# Substitutions in a minibinder against beta-1,4-mannanase

The target is beta-1,4-mannanase.

Target sequence: GPLGSSACPSGATCGSYTVGGLGSRKQQVRNAGGSSLDLAVAMLETERMDTAYPYGDNKSGDAANFGIFKQNWLMLRSACAQFGGQGAGQYDNGAALNSSLGQDVSCLHQSQSHYGLDAWFAGHRNGASGLSSPNTADIAAYKAAVYWIKAQLDADSANLGNDTRFWVQVPAI

Starting binder: MPLRDMSAEELDEHLKRVFSSPEDFGEHHLDEVREMARTDFPAYFRFKMLAEALIGREELARILRGR

Predicted structure:
């Protein structure tokens, strides 16, 4: 994706606003090993980079999401060593990521390494169907949104520690 | 009660009820959500995050476009 671009992704609206406490949270994620790409994923998925959303993101089994990146259970049990060999019905074990940022970031990196970044984006966005059909407009738009946010973080190092949240809406309403 | 004035827990429970009848959402909330998207993105994002988890991104987009 483009680096340093300030224009919104194609077909999207975008912007920023202040979220009290977000700068401190960004630092915690970075201290746990999070990159600017990782911050961009967490920022797109949540307002505060926390796990205050409903348990499992109101989903169960392989579709359940955990951690600040909303990692789905299918990919966690397939790619994160601590969940290896587990089945879809054991998704509650993914909740460990809700209480350990270190495990959360570690699983994210293991997953990206396991699938490769492009396939990871597809599965992260659309689960099993994304892994099977990775070249959809929806997945491309999600990836572009993440890279747009990453570009904002990379263009100005103040954004790695301030309370500014960048957002992207696709499609524009 | 406006959606923006609900707590996250109240909103999640409300949306579970309303999305069991999509006609009710359209009649009562569509204009409100469109207004939030234009004027109060944080409130819209909280709604969007909960709604997408409940009914999926495609269905929410369809409802918000009004078709």
């Amino acid at each position: 994706g483009p680096l340093g671009s300030s224009a919104c992704p194609s077909g999207a609206t975008c912007g920023s606003y202040t979220v009290g406490g977000l700068g401190s949270r960004k630092q915690q994620v970075r201290n746990a090993g999070g990159s600017s790409l990782d911050l961009a994923v967490a920022m797109l998925e949540t307002e505060r980079m926390d796990t205050a959303y409903p348990y499992g993101d109101n989903k169960s089994g392989d579709a359940a999401n955990f951690g600040i990146f909303k990692q789905n259970w299918l990919m966690l049990r397939s790619a994160c060593a601590q969940f290896g060999g587990q089945g879809a019905g054991q998704y509650d074990n993914g909740a460990a990521l809700n209480s350990s940022l270190g495990q959360d970031v570690s699983c994210l990196h293991q997953s990206q390494s396991h699938y490769g970044l492009d396939a990871w984006f597809a599965g992260h966005r659309n689960g099993a169907s994304g892994l099977s059909s990775p070249n959809t407009a929806d997945i491309a738009a999600y990836k572009a949104a993440v890279y747009w946010i990453k570009a904002q973080l990379d263009a100005d190092s103040a954004n790695l520690g301030n309370d500014t949240r960048f957002w992207v809406q696709v499609p524009a309403i | 009660m406006p959606l923006r004035d609900m707590s996250a827990e109240e909103l999640d429970e409300h949306l579970k009820r309303v999305f069991s009848s999509p006609e009710d959402f359209g009649e009562h909330h569509l204009d409100e959500v469109r207004e939030m998207a234009r004027t109060d993105f944080p409130a819209y994002f909280r709604f969007k995050m909960l709604a997408e988890a409940l009914i999926g991104r495609e269905e929410l987009a369809r409802i918000l476009r009004g078709r």

All structures and outcomes described here are computed predictions, untested by experiment.

## A53G

Binder Ala53, in helix 3, rests against Asp57 in a target loop. In the A53G variant, the predicted hold on the target is stronger, and this design becomes the incumbent, the best so far and the basis for further substitutions. Gly53 only grazes target Asp57, Asn58 and Lys59. Glycine usually destabilizes a helix, so the gain suggests that even a methyl group crowds this loop.

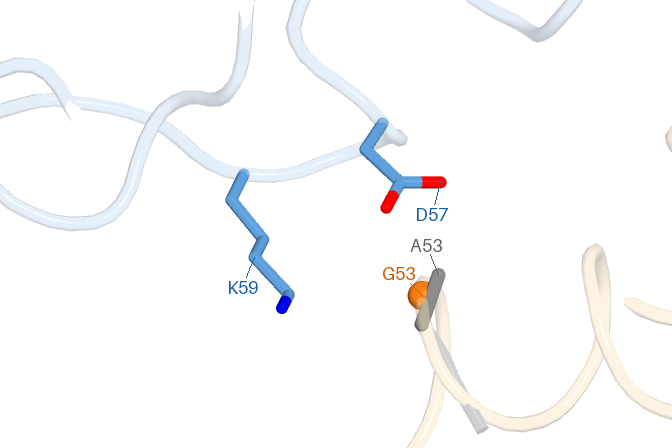
A53G beside target Asp57 and Lys59, with the old side chain in gray, the new residue in orange and the target's residues in blue. The close-ups each come from a single predicted structure, whose polar contacts are dashed; the text follows the consensus of the predictions, so the two can differ.

## F45Y

Binder Phe45, in helix 3, lies against target Thr46, Glu47 and Arg165. Carrying F45Y, the binder is predicted to bind far worse than the incumbent. No reliable bound arrangement emerges. The only addition is a hydroxyl, which may find neither room nor a hydrogen-bond partner at the tip of the ring.

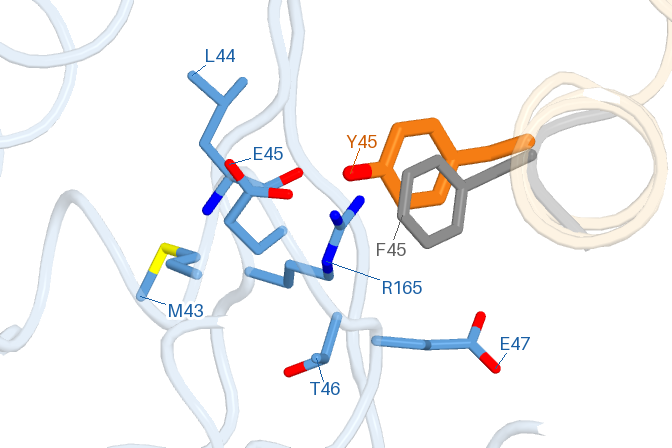
F45Y, overlaid on the incumbent's pose, near target Thr46, Glu47 and Arg165.

## Y44F and R46L

In binder helix 3, Tyr44 brushes target Gln169, and Arg46 forms a salt bridge with target Glu47. Together, Y44F and R46L are predicted to be strongly affinity-reducing. The binder cannot be placed with confidence. Loss of the charge pair, the hydroxyl or both could be responsible.

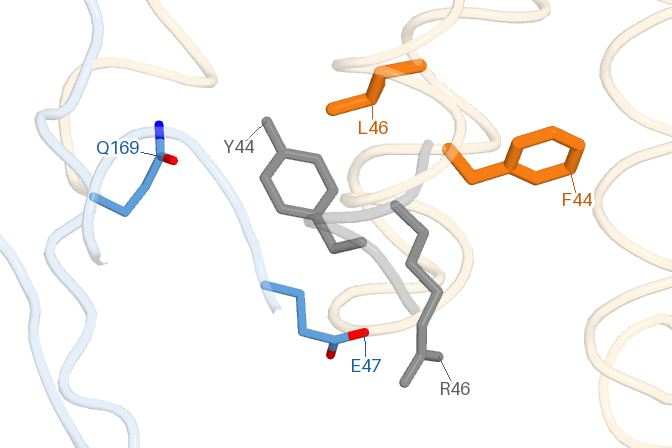
Y44F and R46L, overlaid on the incumbent's pose, with target Glu47 and Gln169.

## F41Y

Binder Phe41, in helix 3, meets Trp167 on a target strand. With F41Y, binding is expected to increase, and the variant becomes the incumbent. Tyr41 keeps the tryptophan contact and also reaches target Gln169, while binder Arg34, Tyr44 and Leu64 settle against target Ile173. Tyrosine plausibly suits this site by offering a ring to the tryptophan and a polar edge to the glutamine.

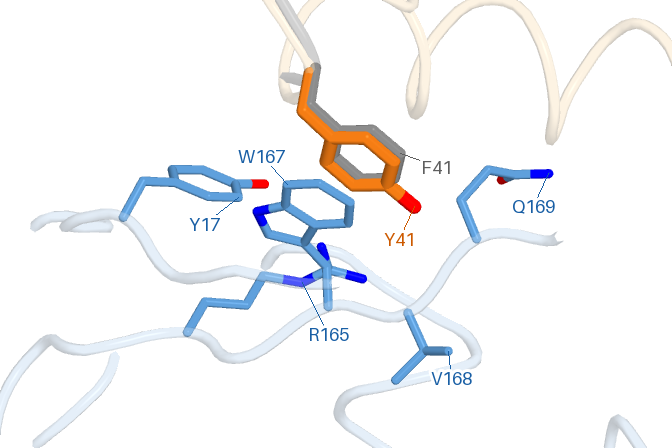
F41Y among target Tyr17, Arg165, Trp167, Val168 and Gln169.

## K16E

Binder Lys16, in helix 1, lightly touches target Asn58. In the K16E variant, the modelled hold is weaker than the incumbent's. Glu16 makes the same glancing contact, but binder Arg34, Tyr41 and Arg46 lose their respective target partners, Ile173, Gln169 and Glu47. These distant changes need not be the cause, since a negative charge may simply be unwelcome near the loop bearing target Asp57.

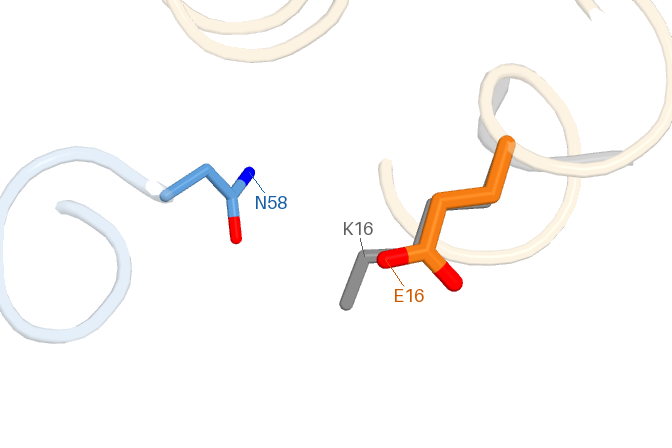
K16E beside target Asn58.

## L54F

Binder Leu54, in helix 3, sits against target Asn58. Carrying L54F, the binder is predicted to bind worse than the incumbent. Phe54 still meets that asparagine, while binder Arg34 leaves target Ile173. The larger ring finds no new partner and may be awkward to accommodate beside a polar loop.

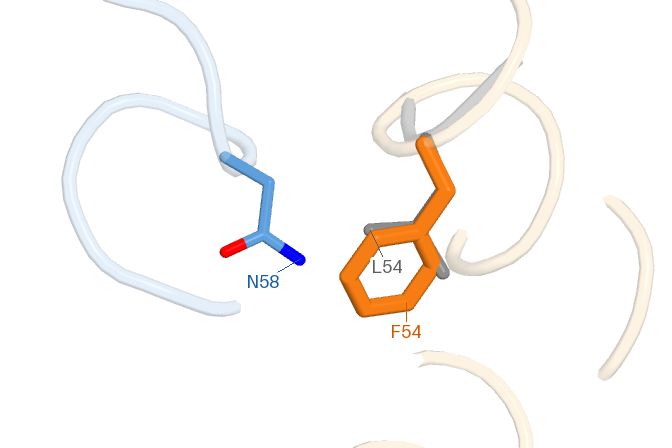
L54F beside target Asn58.

## K48H and L54I

Binder Lys48 and Leu54, both in helix 3, contact target Gln169 and Asn58, respectively. The combination of K48H and L54I is computed to be roughly affinity-neutral, and the incumbent stays. His48 has no lasting target contact, and Ile54 only skims Asn58. Binder Lys16 gains a hydrogen bond to that asparagine, while binder Arg46 loses its salt bridge to target Glu47. Gains and losses may cancel.

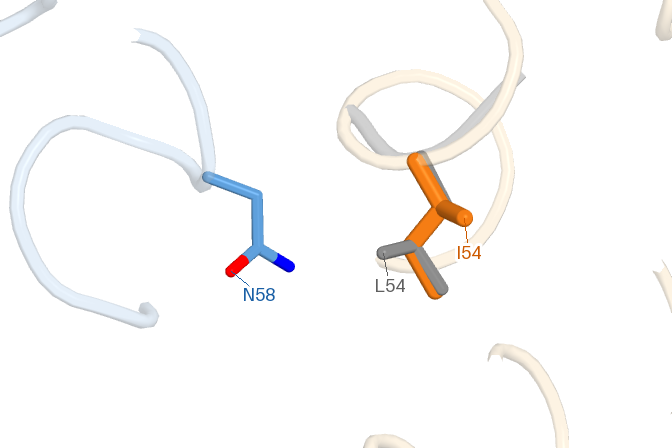
The L54I substitution of this pair, with target Asn58.

## P42I

Binder Pro42, in helix 3, leans on Tyr17 in a target strand. With P42I, binding is expected to fall far below the incumbent's. The variant has no dependable placement on the target. Proline's compact ring often fits well against aromatic side chains and also restrains the backbone, and isoleucine may fail in either role.

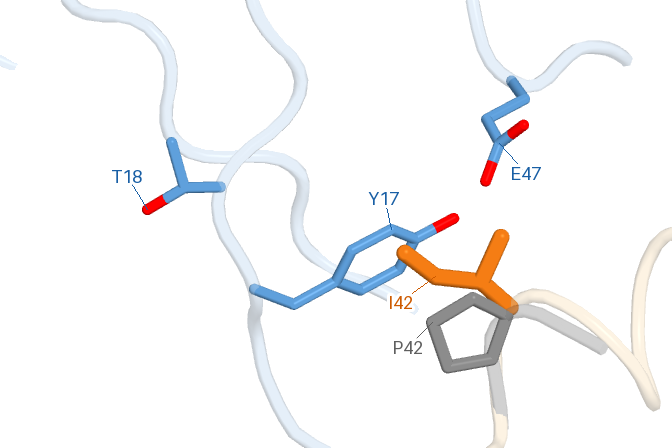
P42I, overlaid on the incumbent's pose, with target Tyr17, Thr18 and Glu47.

## A8M and L54I

Binder Ala8, in helix 1, has no persistent target contact, while binder Leu54 adjoins target Asn58. In the variant with A8M and L54I, the predicted hold is stronger, and both substitutions join A53G and F41Y in the incumbent.

Met8 also lacks a regular target partner, Ile54 grazes Asn58, and binder Lys16 again gains a hydrogen bond to it. That bond may help, but neither substitution is tested alone. The three contacts lost with K16E disappear here too, so they seem dispensable.

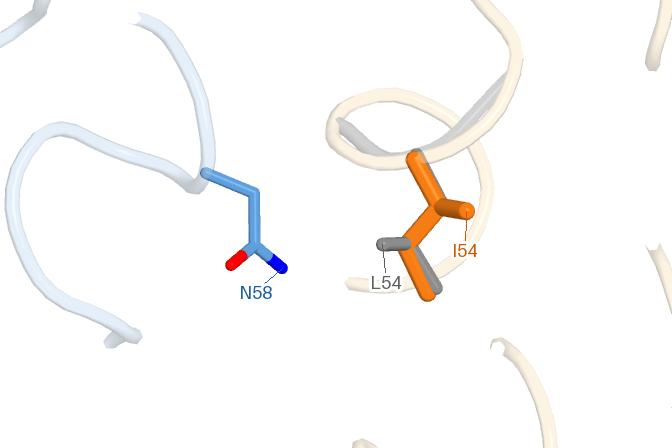
L54I next to target Asn58.

## D12Y

Binder Asp12, in helix 1, touches target Pro54 and hydrogen-bonds to target Asn58. Carrying D12Y, the binder is predicted to bind far worse than the incumbent. Tyr12 keeps both interactions, and the backbone of binder Gly53 gains a hydrogen bond to Asn58. However, binder Lys16 loses its own bond there, and binder Met49 parts from target Lys70. A small carboxylate may organize this region in a way that a bulky neutral ring cannot.

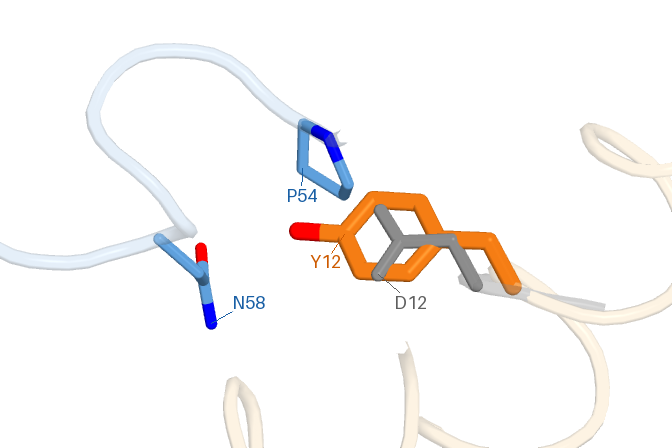
D12Y with target Pro54 and Asn58.

## F45E

The ring of binder Phe45 is bordered by target Thr46, Glu47 and Arg165. F45E is predicted to be strongly affinity-reducing relative to the incumbent. No trustworthy complex results. Although glutamate could in principle pair with the arginine, it probably sacrifices aromatic packing and meets repulsion from Glu47.

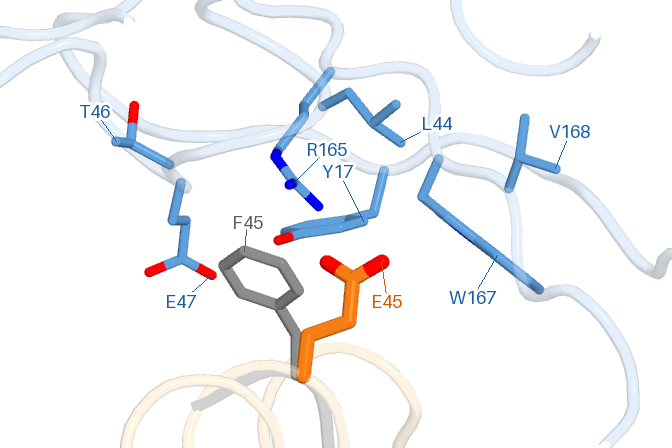
F45E, overlaid on the incumbent's pose, near target Thr46, Glu47, Arg165 and Trp167.

## D12I and K48L

Binder Asp12 engages target Pro54 and Asn58, while binder Lys48 lies along target Gln169. With D12I and K48L, binding is expected to decrease sharply from the incumbent's level. Ile12 only brushes Pro54, and Leu48 scarcely reaches Gln169. Binder Lys16 and Met49 again lose their links to target Asn58 and Lys70. Isoleucine's inability to form a side-chain hydrogen bond is a likely factor, though K48L may contribute.

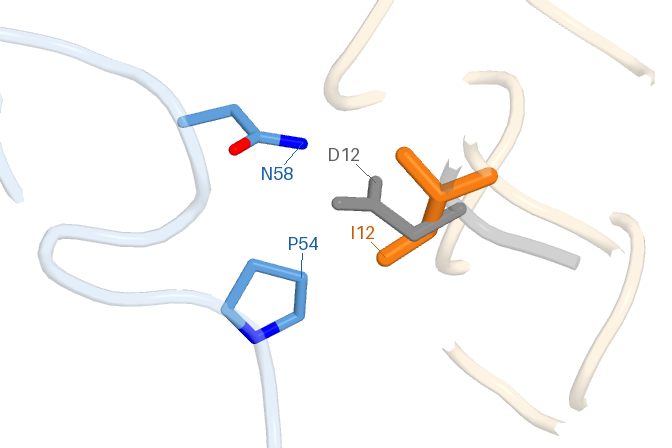
D12I with target Pro54 and Asn58.

## R57D and L64A

Binder Arg57, in helix 4, forms a salt bridge with target Asp138 and hydrogen bonds with target Asn126 and the backbone of target Arg125, against which it rests despite their like charges. Leu64, in the same binder helix, grazes target Ile173. In the variant with R57D and L64A, the modelled hold is far weaker than the incumbent's.

Asp57 of the binder pairs with Arg125 but lacks the hydrogen bonds and sits near the negative Asp138. Binder Leu30, Val33, Leu60 and Ala64 close around Ile173, apparently without making up for the arginine's lost network.

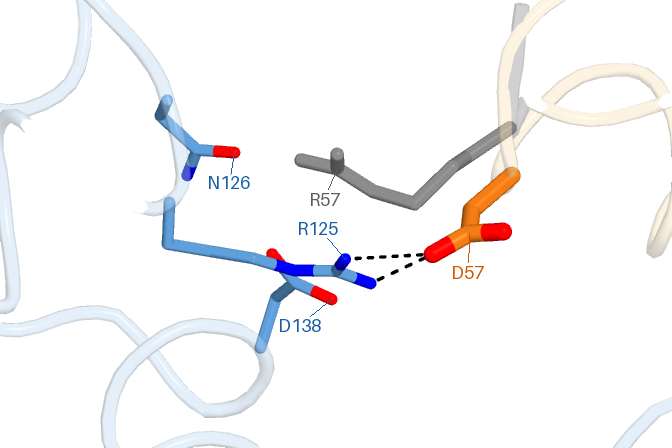
R57D with target Arg125, Asn126 and Asp138.

## F45W and R57E

Binder Phe45 contacts target Thr46, Glu47 and Arg165, and binder Arg57 links target Arg125, Asn126 and Asp138. Carrying F45W and R57E, the binder is predicted to bind far worse than the incumbent.

Trp45 retains the ring's partners and adds target Glu45, whereas Glu57 keeps only Arg125, now in a salt bridge. Binder Tyr44 gains a hydrogen bond to target Gln169, and binder Met49 leaves target Lys70. The missing arginine, an oversized ring or both may explain the decline.

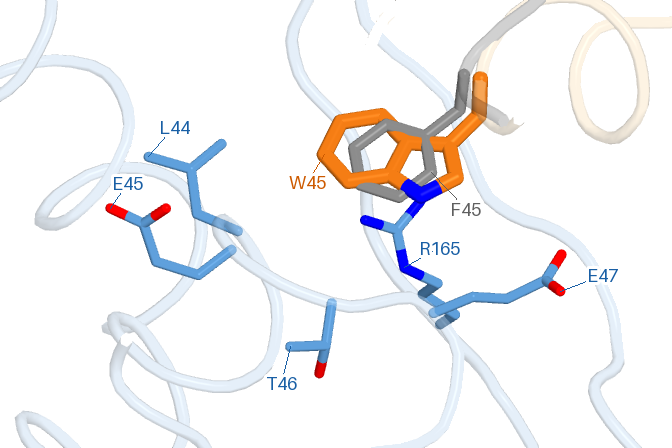
F45W among target Leu44, Glu45, Thr46, Glu47 and Arg165.

## F45L and E52H

In binder helix 3, Phe45 occupies its site beside target Thr46, Glu47 and Arg165, and Glu52 just reaches target Lys59. Together, F45L and E52H are computed to be strongly affinity-reducing. The bound position is too uncertain to show contacts. Leucine may be a poor replacement for a flat ring, although removing an acid near the lysine could also matter.

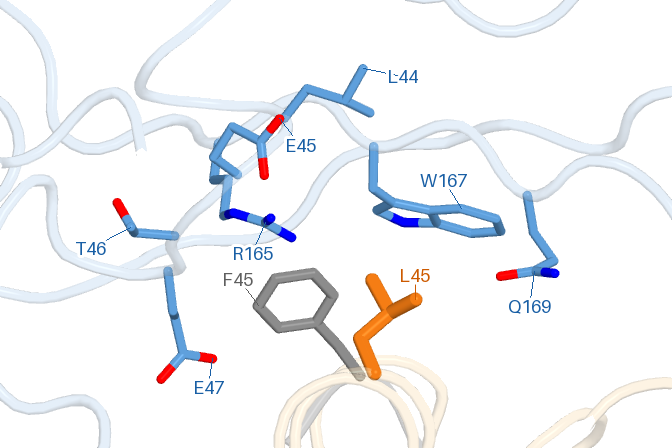
F45L, overlaid on the incumbent's pose, near target Thr46, Glu47, Arg165 and Trp167.

## G53A and R57E

Binder Gly53 skims target Asp57, Asn58 and Lys59, while binder Arg57 engages target Arg125, Asn126 and Asp138. With G53A and R57E, binding is expected to drop far below the incumbent's. Ala53 again presses on target Asp57, restoring an arrangement disfavored earlier. Glu57 forms a salt bridge with Arg125, but the lost hydrogen bonds and its closeness to Asp138 probably add to the cost.

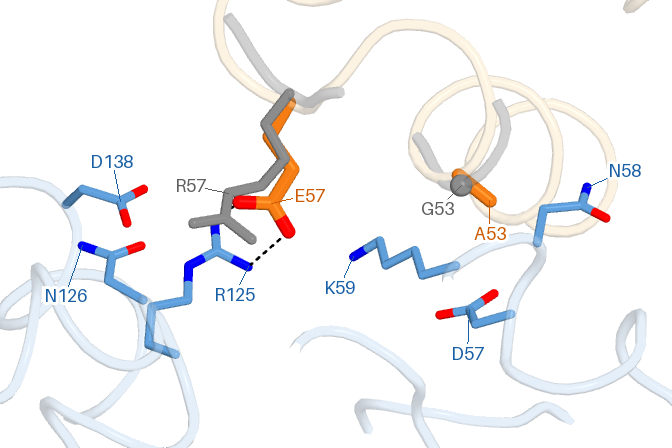
G53A and R57E with target Asp57, Asn58, Lys59, Arg125, Asn126 and Asp138.

## D12Y and L64F

Binder Asp12 contacts target Pro54 and Asn58, and binder Leu64 lightly touches target Ile173. In the variant with D12Y and L64F, the predicted hold is far weaker than the incumbent's. Tyr12 keeps both partners, Phe64 and binder Arg34 settle against Ile173, and binder Tyr44 hydrogen-bonds to target Gln169. Binder Lys16 again loses its bond to Asn58. Since D12Y alone also fares much worse, the added packing appears unable to rescue it.

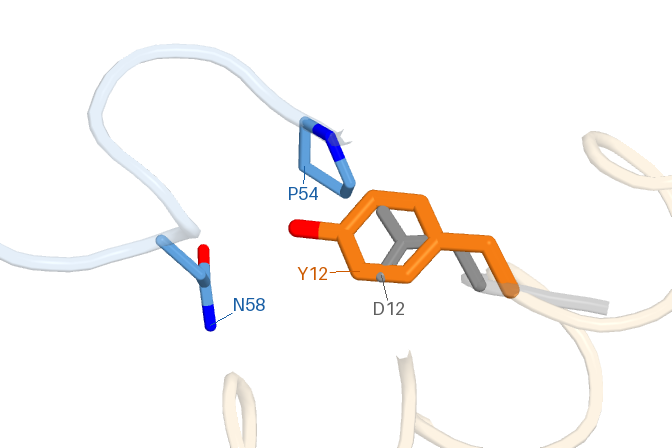
The D12Y substitution of this pair, with target Pro54 and Asn58.

## The design with A8M, F41Y, A53G and L54I

The best design overall carries these four substitutions. It is predicted to bind far better than the starting binder, and its interface is modelled with confidence.

Final binder: MPLRDMSMEELDEHLKRVFSSPEDFGEHHLDEVREMARTDYPAYFRFKMLAEGIIGREELARILRGR

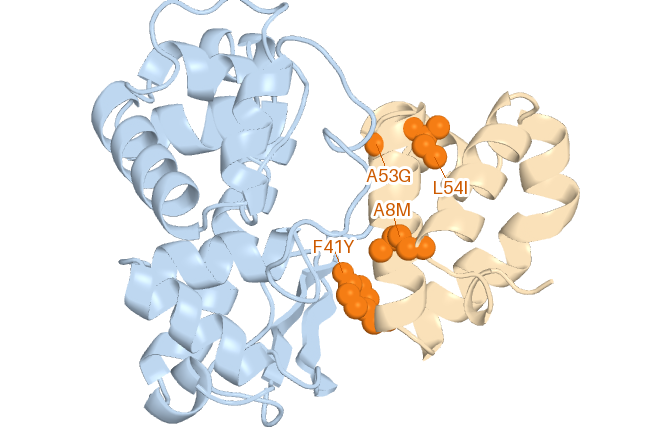
The whole final complex, with the target in pale blue, the binder in pale orange and the side chains that differ from the start as orange spheres.

## What this target wants from a binder

The predictions favor closely fitted rings on binder helix 3: phenylalanine at 45 against target Thr46, Glu47 and Arg165, proline at 42 against target Tyr17, and tyrosine at 41 against target Trp167. Binder Tyr44, Lys48, Met49 and Leu50 supply further packing, though none is tested alone.

Around target Asn58, the predictions favor aspartate at binder position 12 and lysine at 16 as hydrogen-bond partners, with glycine at 53 apparently leaving room for the loop. Isoleucine at 54 is favored in combination with methionine at 8. At binder position 57, arginine appears best matched to target Arg125, Asn126 and Asp138, although its acidic replacements are only tested alongside other substitutions.

On the binder, the predictions argue against replacing Phe45 or Pro42, putting aromatic bulk at 12 or 54, placing an acid at 16 or 57, and combining Y44F with R46L. Extra packing on target Ile173 is not expected to compensate for disturbing the polar anchors at binder positions 12 and 57.